The site on this nuclear transport factor 2 family protein from an Armatimonadota bacterium posed a problem of mixed chemistry. Its largely helical surface interspersed acidic and basic side chains with small nonpolar patches and exposed backbone, and covering such polar groups usually costs energy unless they find new partners.

Target sequence: MTTQEIAVTLVELCRAGKLDEAYPTLFADNAVHIEGTGEVTTGLSAILANAEAFDAETAVSDVTVQGPFVHGDQFALHYAMTMTTKATGASMPFAEVALYEVSNGKIVSEKFLYGVG

Starting antibody Fv: VH: DVQLQESGPSLVKPSQTLSLTCSVTGDLVALDYWSWIRKFPGNRLEYMGYVNNQGSTYYNPSLKSRISITRDTSKNQYYLDLNSVTTEDTATYYCANNYLKYWGQGTLVTVSA VL: DIVLTQSPATLSVTPGNSVSLSCRASQSISELLHWYQQKSHESPRLLIKYAKNLLSGIPSRFSGSGSGTDFTLSINSVETEDFGMYFCQQVRQLPRTFGGGTKLEIK

Here is the predicted structure of the unmutated complex.
């Protein structure tokens, strides 16, 4: 798949609420995930395990995606969503920019940008 | 504490629709992915599909267009409909959460004339 | 579809001895393999995620290893409560698929 095809497919999956299909379909086994805090998770299995831990405590809904913004082997998306803490039912809006790097027809890096203050 | 419980008929005739309900307590159907899995005689397990927190579905291609998974968030339930059943659909049917950590106890459905 | 082949089909063991159960994938699935236990008249119970990550509450005598196509579930010093069926599941690719199972029984 080309970078453009990967980016369009990821947008379609995110808008359909099927992010669980995106990782096995579009990501390399050795992909890295970089949080807005700078914390790095290496490897698809570790990324999925962290996503499961997050999902155990937090539900994500009302996802909107702007993009893709493609340049070379990289693209960016803007995500907006509602996060609900399962234990309390409390909801808050959240938004982030995601930067993706493609190599050999797979996403090898995802980096998230959001305010921490 | 998450609990799931399947309910529905134990006997279905060939060509009919198999319909099952999963009732969920301790979690909200609206906020997660919910799966159906079946176990055939002879211990073969098959992942059937899911409905997720946005109402989107995934269906195993082996079931083609015979399967429908739906939910009713006001009742905190989700459902399996399997159309045009044959004796090959005789199995124990399980509901489960997204990561298959919490399972219902299973319900045996026999397809027989 | 990715095919998972579990072997042996039946494994007889005396309590206190150690065993290893094999799961082989038809293509590489990296580490994206889970292990389940199912005792008679019970639902499957998730033991291990992502080849080696033991779930909270599962006894430490259970462990998992492997990557790519060859995976092993090990039980050190089998206890009587461990007898039953064991299934592997790949989550690398949809549809998610299960192995045919290994029956662990008392010798």
């Amino acid at each position: 798949m080309t970078t453009q095809e990967i980016a369009v497919t990821l947008v379609e999956l995110c808008r359909a609420g099927k992010l669980d299909e995106a990782y096995p379909t579009l990501f390399a086994d050795n992909a890295v995930h970089i949080e807005g805090t700078g914390e790095v998770t290496t490897g698809l299995s570790a990324i999925l395990a962290n996503a499961e831990a997050f999902d155990a405590e937090t539900a994500v809904s009302d996802v909107t995606v702007q993009g893709p913004f493609v340049h070379g082997d990289q693209f960016a998306l803007h995500y907006a969503m509602t996060m609900t803490t399962k234990a309390t039912g409390a909801s808050m809006p959240f938004a982030e920019v995601a930067l993706y790097e493609v190599s050999n027809g797979k996403i090898v890096s995802e980096k998230f940008l959001y305010g921490v203050g | 504490d998450v609990q799931l419980q399947e309910s529905g008929p134990s006997l279905v005739k060939p060509s009919q629709t198999l319909s099952l309900t999963c009732s969920v307590t301790g979690d909200l159907v609206a906020l997660d992915y919910w799966s159906w899995i079946r176990k055939f005689p002879g211990n073969r397990l098959e992942y059937m599909g899911y409905v997720n927190n946005q109402g989107s579905t995934y269906y195993n291609p082996s079931l083609k267009s015979r399967i429908s998974i739906t939910r009713d968030t006001s009742k905190n339930q989700y459902y399996l409909d399997l159309n045009s059943v044959t004796t090959e659909d005789t199995a124990t049917y399980y509901c489960a959460n997204n990561y298959l950590k919490y399972w219902g106890q299973g319900t045996l459905v026999t397809v027989s004339a | 579809d990715i095919v998972l082949t579990q072997s042996p089909a039946t494994l007889s063991v005396t309590p206190g001895n150690s065993v290893s159960l094999s799961c082989r994938a038809s293509q590489s699935i990296s580490e994206l393999l889970h292990w389940y236990q199912q005792k008679s008249h019970e639902s499957p119970r998730l033991l291990i995620k992502y080849a080696k990550n033991l779930l909270s509450g599962i006894p430490s005598r259970f462990s998992g290893s492997g990557s790519g196509t060859d995976f092993t579930l090990s039980i050190n010093s089998v206890e009587t409560e461990d007898f039953g069926m064991y299934f592997c599941q790949q989550v690398r690719q949809l549809p998610r698929t299960f192995g045919g199972g290994t029956k662990l029984e008392i010798k």

All structures and effects of sequence changes were computed, not measured. Binder residues are labelled HC (heavy chain) or LC (light chain) and numbered sequentially along each chain. Each trial was compared with the template, the best design up to that point.

In trial 1, the HC D32Y+Q54N+N98I+Y99M variant was predicted to associate with the target about as readily as the template. HC Y32 replaced a salt bridge to target K86 with packing and a hydrogen bond to the target A56 backbone. HC M99 still lay against target E52 but lost D55, while HC N54 and I98 made little contact. Gains and losses may have cancelled.

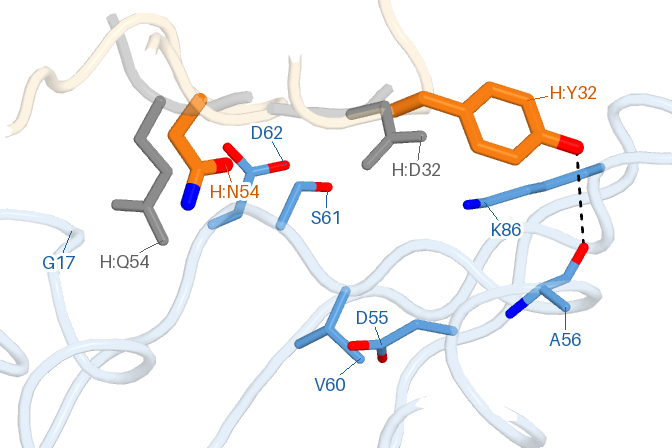
HC Q54N+D32Y near target G17, A56 and K86, with old side chains gray, new ones orange and target residues blue. Throughout, dashed lines are the polar contacts of just the one model drawn; the text follows the consensus of the predictions, so the two can differ.

In trial 2, HC Y99R with LC L32Y+Y50M+R92Y was a large step backward in predicted binding. The changes removed residues that had contacted target E52 and D55, the helix bearing S45 and L48, and D29. No reliable complex emerged, so the loss could not be traced to any one of them.

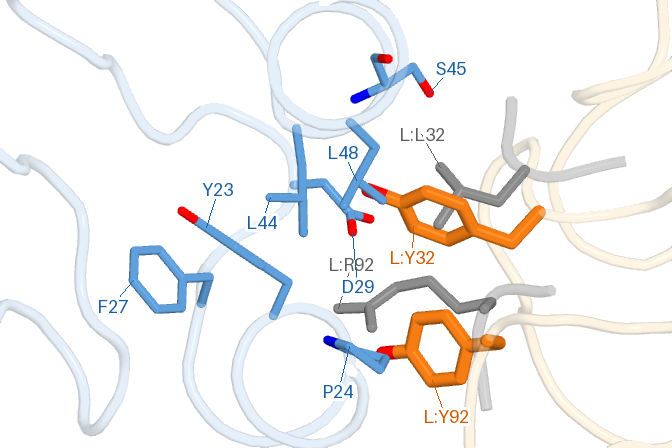
LC R92Y+L32Y near target P24, D29, S45 and L48.

In trial 3, LC R92N made the antibody a looser binder in the prediction. The arginine in CDR-L3 had formed a salt bridge with target D29 and hydrogen bonds to the backbone of P24 and F27, despite the nearby positive charge of K106. Asparagine only grazed P24, probably lacking the reach and charge to serve this site.

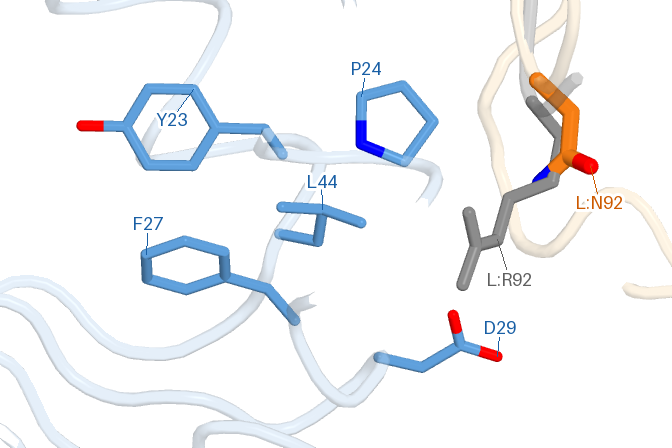
LC R92N near target P24, F27 and D29.

In trial 4, HC Y50F+N53R+Y99F with LC L94I produced essentially unaltered predicted binding. The phenylalanines lost the tyrosines' hydrogen bonds but rested against target D20 and E52, and LC I94 added contact with target P24. HC R53 traded a bond to the target V60 backbone for a salt bridge with D55. It also brought positive charge near target K86, whose bridge to HC D32 disappeared, possibly offsetting the gain.

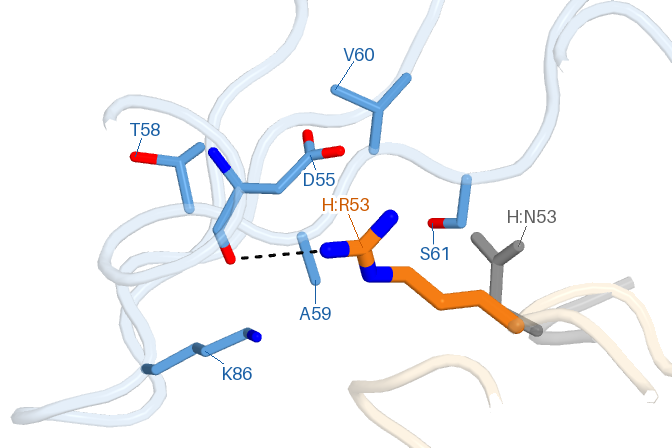
HC N53R near target D55, A59, V60 and K86.

In trial 5, the HC N52T variant was predicted to associate more readily and became the template. The asparagine in CDR-H2 had hydrogen-bonded to the target G17 backbone, whereas threonine only skimmed A16, G17 and K18. HC Y33 also lost its hold on target D20, and HC Q54 its packing on G17. The contacts did not explain the improvement.

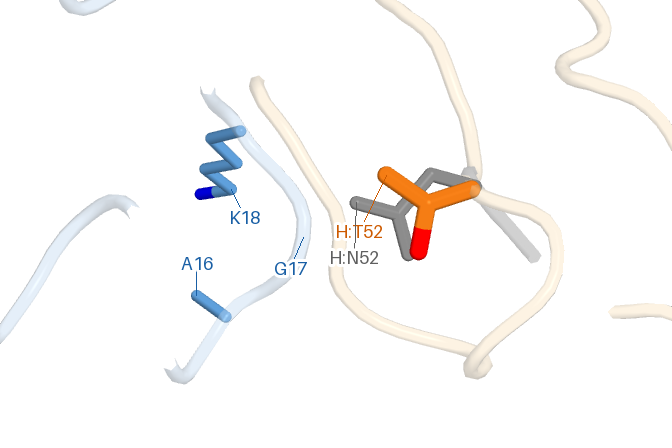
HC N52T near target A16, G17 and K18.

In trial 6, HC Q54F+N98Y improved predicted binding and was carried forward. Both original residues had made only marginal contact. HC F54 spread across target R15, A16, G17, S61 and V63, a surface whose small residues plausibly left room for a flat ring, while HC Y98 settled against target D20. Added packing was a reasonable explanation, although neither change was tested alone.

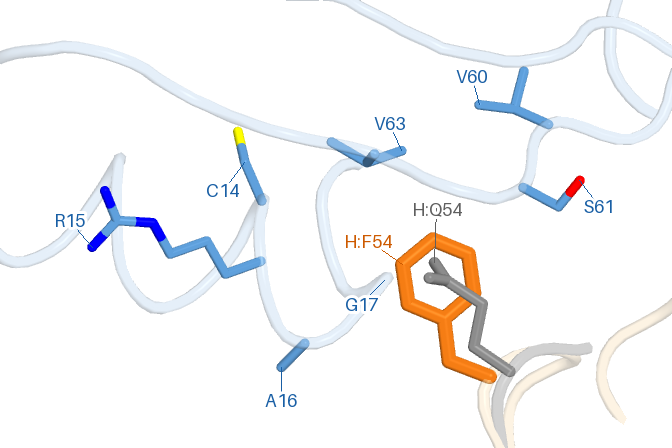
HC Q54F near target R15, A16, G17, S61 and V63.

In trial 7, HC Y50H+F54L left the modelled binder neither tighter nor looser. The hydrogen bond from HC position 50 moved from target E21 to D20. Leucine covered less than phenylalanine, retaining target G17 and S61, while HC L31 gained a backbone hydrogen bond to target K86. A ring at HC position 54 thus seemed dispensable in this combination.

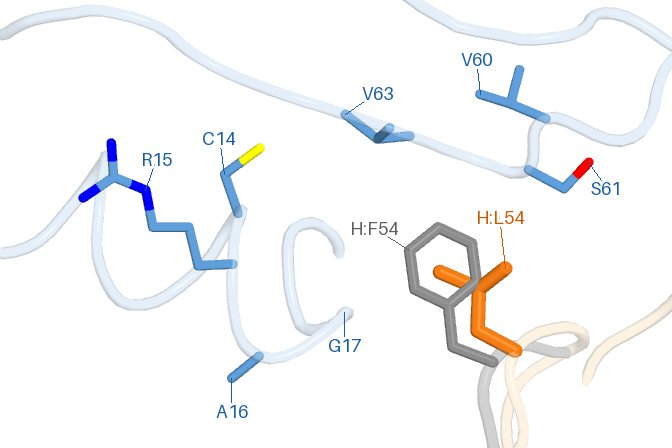
HC F54L near target G17, S61 and V63.

In trial 8, HC Y58F+Y99W produced no appreciable shift in predicted binding. HC position 58 remained peripheral to target K18 and E21. Tryptophan in CDR-H3 kept the hydrogen bond to target D55, exchanged the one to D20 for packing, and reached L48 and A51. The larger ring fitted but offered no evident advantage.

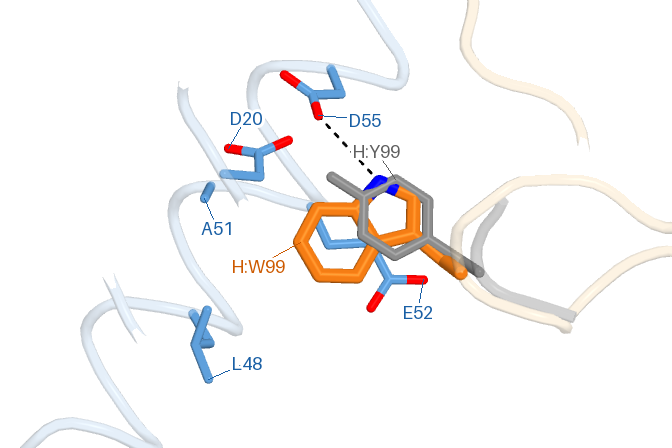
HC Y99W near target D20, L48, A51, E52 and D55.

In trial 9, the variant carrying HC Y50F and LC L32A was predicted to associate far less readily. The CDR-L1 leucine had nestled against target L44, S45 and L48, whereas alanine offered only a backbone hydrogen bond to S45. HC F50 lost the bond to target E21. Because HC Y50F had been tolerated in trial 4, albeit in another background, lost hydrophobic packing was the likelier cause.

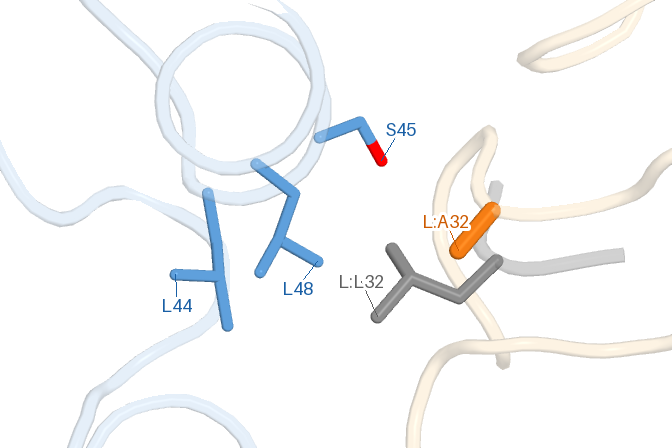
LC L32A near target L44, S45 and L48.

In trial 10, LC N53I was neither a gain nor a loss in predicted binding. Neither side chain made sustained contact from this CDR-L2 position, so the added hydrophobic surface apparently had nothing to cover.

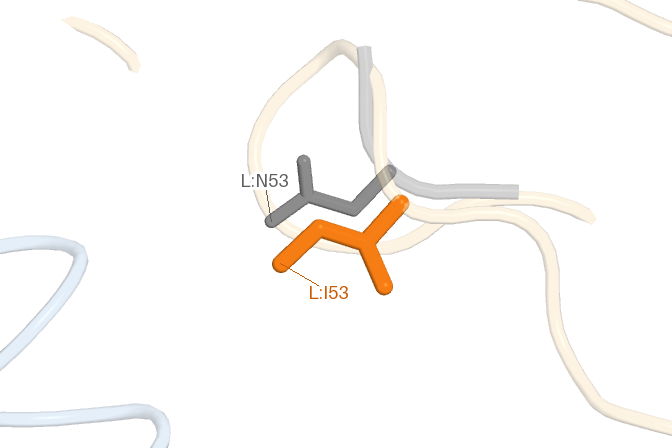
LC N53I, with no target residue close enough to be drawn.

In trial 11, LC L94Q left the binder about as tight in the prediction. Glutamine preserved the leucine's packing against target E21 and added a hydrogen bond to it. That bond may merely have repaid the cost of displacing water.

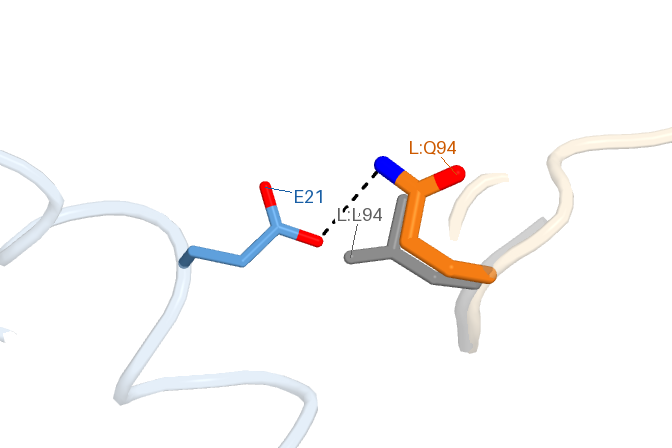
LC L94Q beside target E21.

In trial 12, HC Y50F+Y98W with LC R92G+L94F produced much weaker predicted binding. The model could not place the variant with confidence, so its contacts were unknown. Glycine necessarily removed the side chain that bridged to target D29, consistent with trial 3, but the bulkier rings at HC position 98 and LC position 94 could also have interfered.

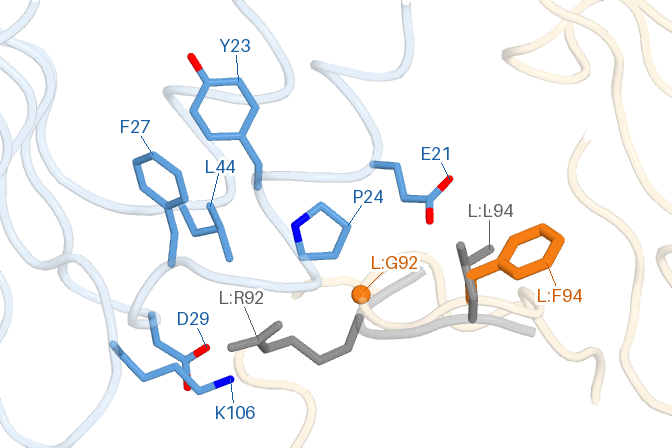
LC R92G+L94F laid onto the template's pose, near target E21, P24, F27 and D29.

In trial 13, the HC Y33K+Y98R variant was predicted to associate about as readily as the template. Lysine retained the tyrosine's hydrogen bond to the target G17 backbone. Arginine gave up the packing on target D20 and only brushed D55. Neither new charge formed a salt bridge, which may explain the lack of benefit beside these acids.

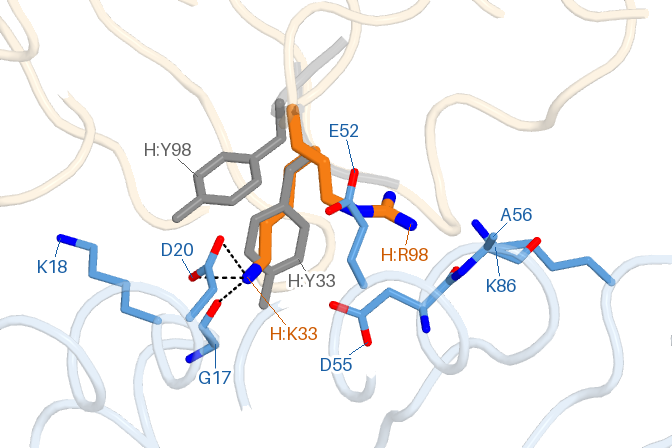
HC Y98R+Y33K near target G17, D20 and D55.

In trial 14, HC Y33S with LC S30G+N53I+V91T was an improvement in predicted binding and became the template. HC S33 lost the bond to target G17, and LC G30 largely withdrew from target D29. LC I53 and T91 lay at the fringes of target A49 and P24, while HC Y50 gained packing on target K18. Smaller side chains may have eased the fit, but the contacts gave no clear explanation, and LC N53I alone had been neutral.

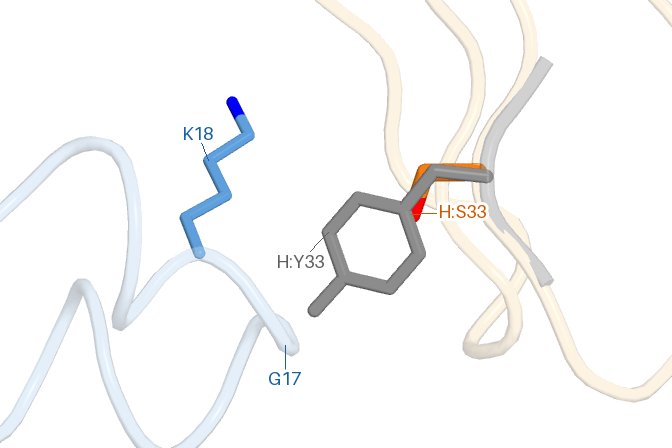
HC Y33S near target G17 and K18.

In trial 15, HC D32N+Y98N with LC L32Y+R92Y made the modelled binder far looser. HC N32 reduced the salt bridge with target K86 to a hydrogen bond, and HC N98 bonded to target D20 but lost E21. Both LC tyrosines leaned on target P24, and LC Y32 kept L44 and L48. However, the arginine's bonds to target P24, F27 and D29 vanished, a probable contributor to the loss.

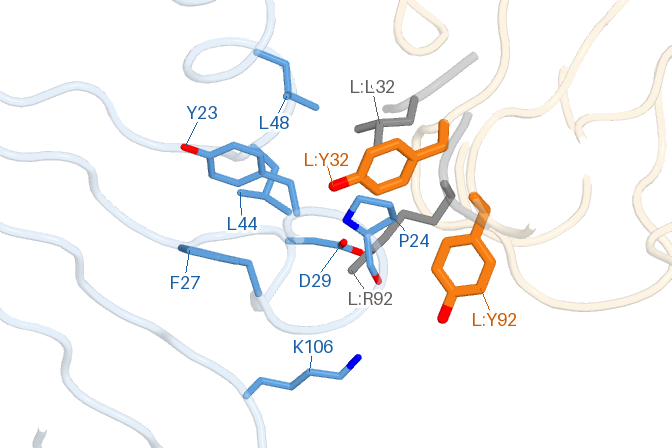
LC L32Y+R92Y near target P24, D29, L44 and L48.

In trial 16, HC Y50N+T57Y+Y99R with LC R92M produced much weaker predicted binding. HC R99 formed salt bridges with target D20 and D55, but HC N50 and Y57 both lost hold of target K18. LC M92, long but uncharged, made no lasting contact. The new bridges apparently could not compensate.

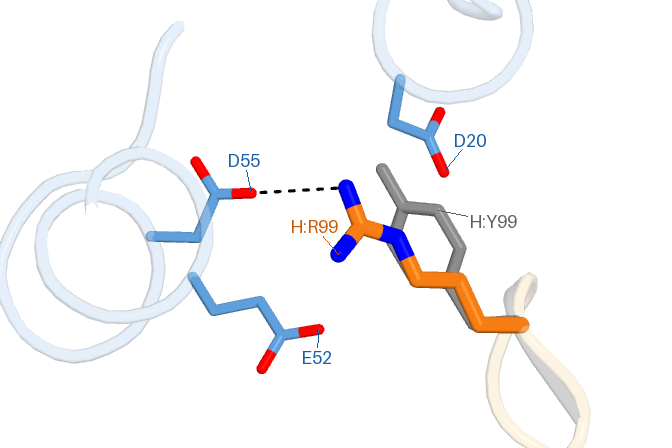
HC Y99R near target D20, E52 and D55, with the old binder laid onto the new pose.

In trial 17, the LC R92Q variant was predicted to associate far less readily. Glutamine kept a hydrogen bond to the target P24 backbone but lost F27 and the D29 salt bridge. The antibody shifted, and HC contacts with target R15, K18 and K86 fell away, suggesting that the arginine helped position the whole Fv.

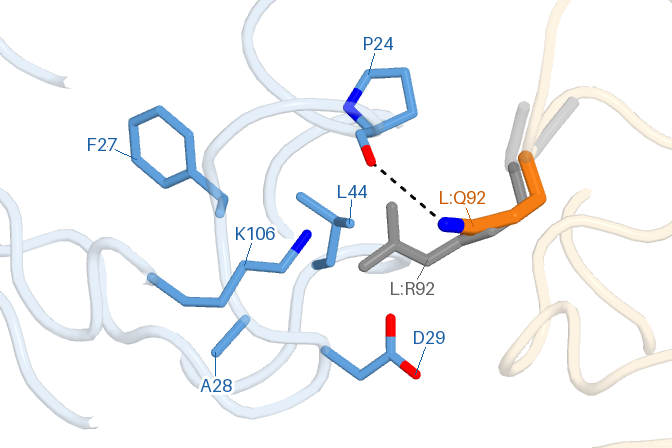
LC R92Q near target P24, F27 and D29.

The best design came from trial 14 and carried HC Y33S+N52T+Q54F+N98Y and LC S30G+N53I+V91T. Its interface was modelled with confidence, and its predicted binding was far better than that of the starting antibody.

Final sequence: VH: DVQLQESGPSLVKPSQTLSLTCSVTGDLVALDSWSWIRKFPGNRLEYMGYVTNFGSTYYNPSLKSRISITRDTSKNQYYLDLNSVTTEDTATYYCANYYLKYWGQGTLVTVSA VL: DIVLTQSPATLSVTPGNSVSLSCRASQSIGELLHWYQQKSHESPRLLIKYAKILLSGIPSRFSGSGSGTDFTLSINSVETEDFGMYFCQQTRQLPRTFGGGTKLEIK

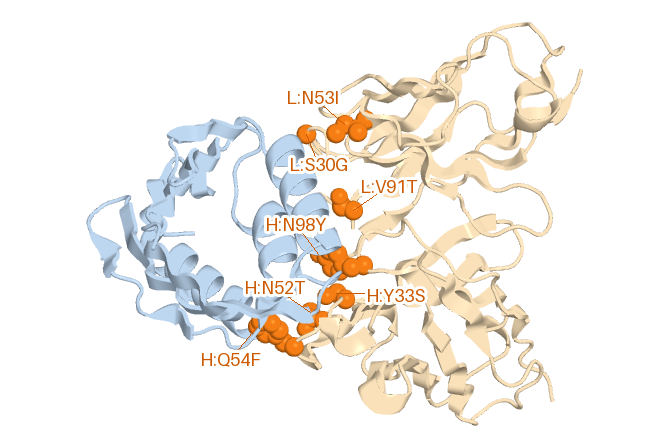
The final complex, with the target pale blue, the binder pale orange and side chains that differ from the start as orange spheres.

The predictions most clearly favored arginine at LC position 92, pairing with target D29 and the P24 and F27 backbone; every variant lacking it fared worse. Less directly, they favored leucine at LC position 32 against target L44, S45 and L48, a helix face shared with LC Y50. On the HC, they favored threonine over asparagine at position 52 and a sizeable nonpolar group at 54 over target G17 and S61. Tyrosines at HC positions 98 and 99 covered the acidic stretch of target D20, E21, E52 and D55, although alternatives were tolerated in combination. Salt bridges from HC D32, LC K49 and LC R96 to target K86, E52 and E21 completed the charge pairing. The predictions argued against neutralizing LC R92 or truncating LC L32, and gave little reason to add bulk, charge or hydrogen bonds for their own sake.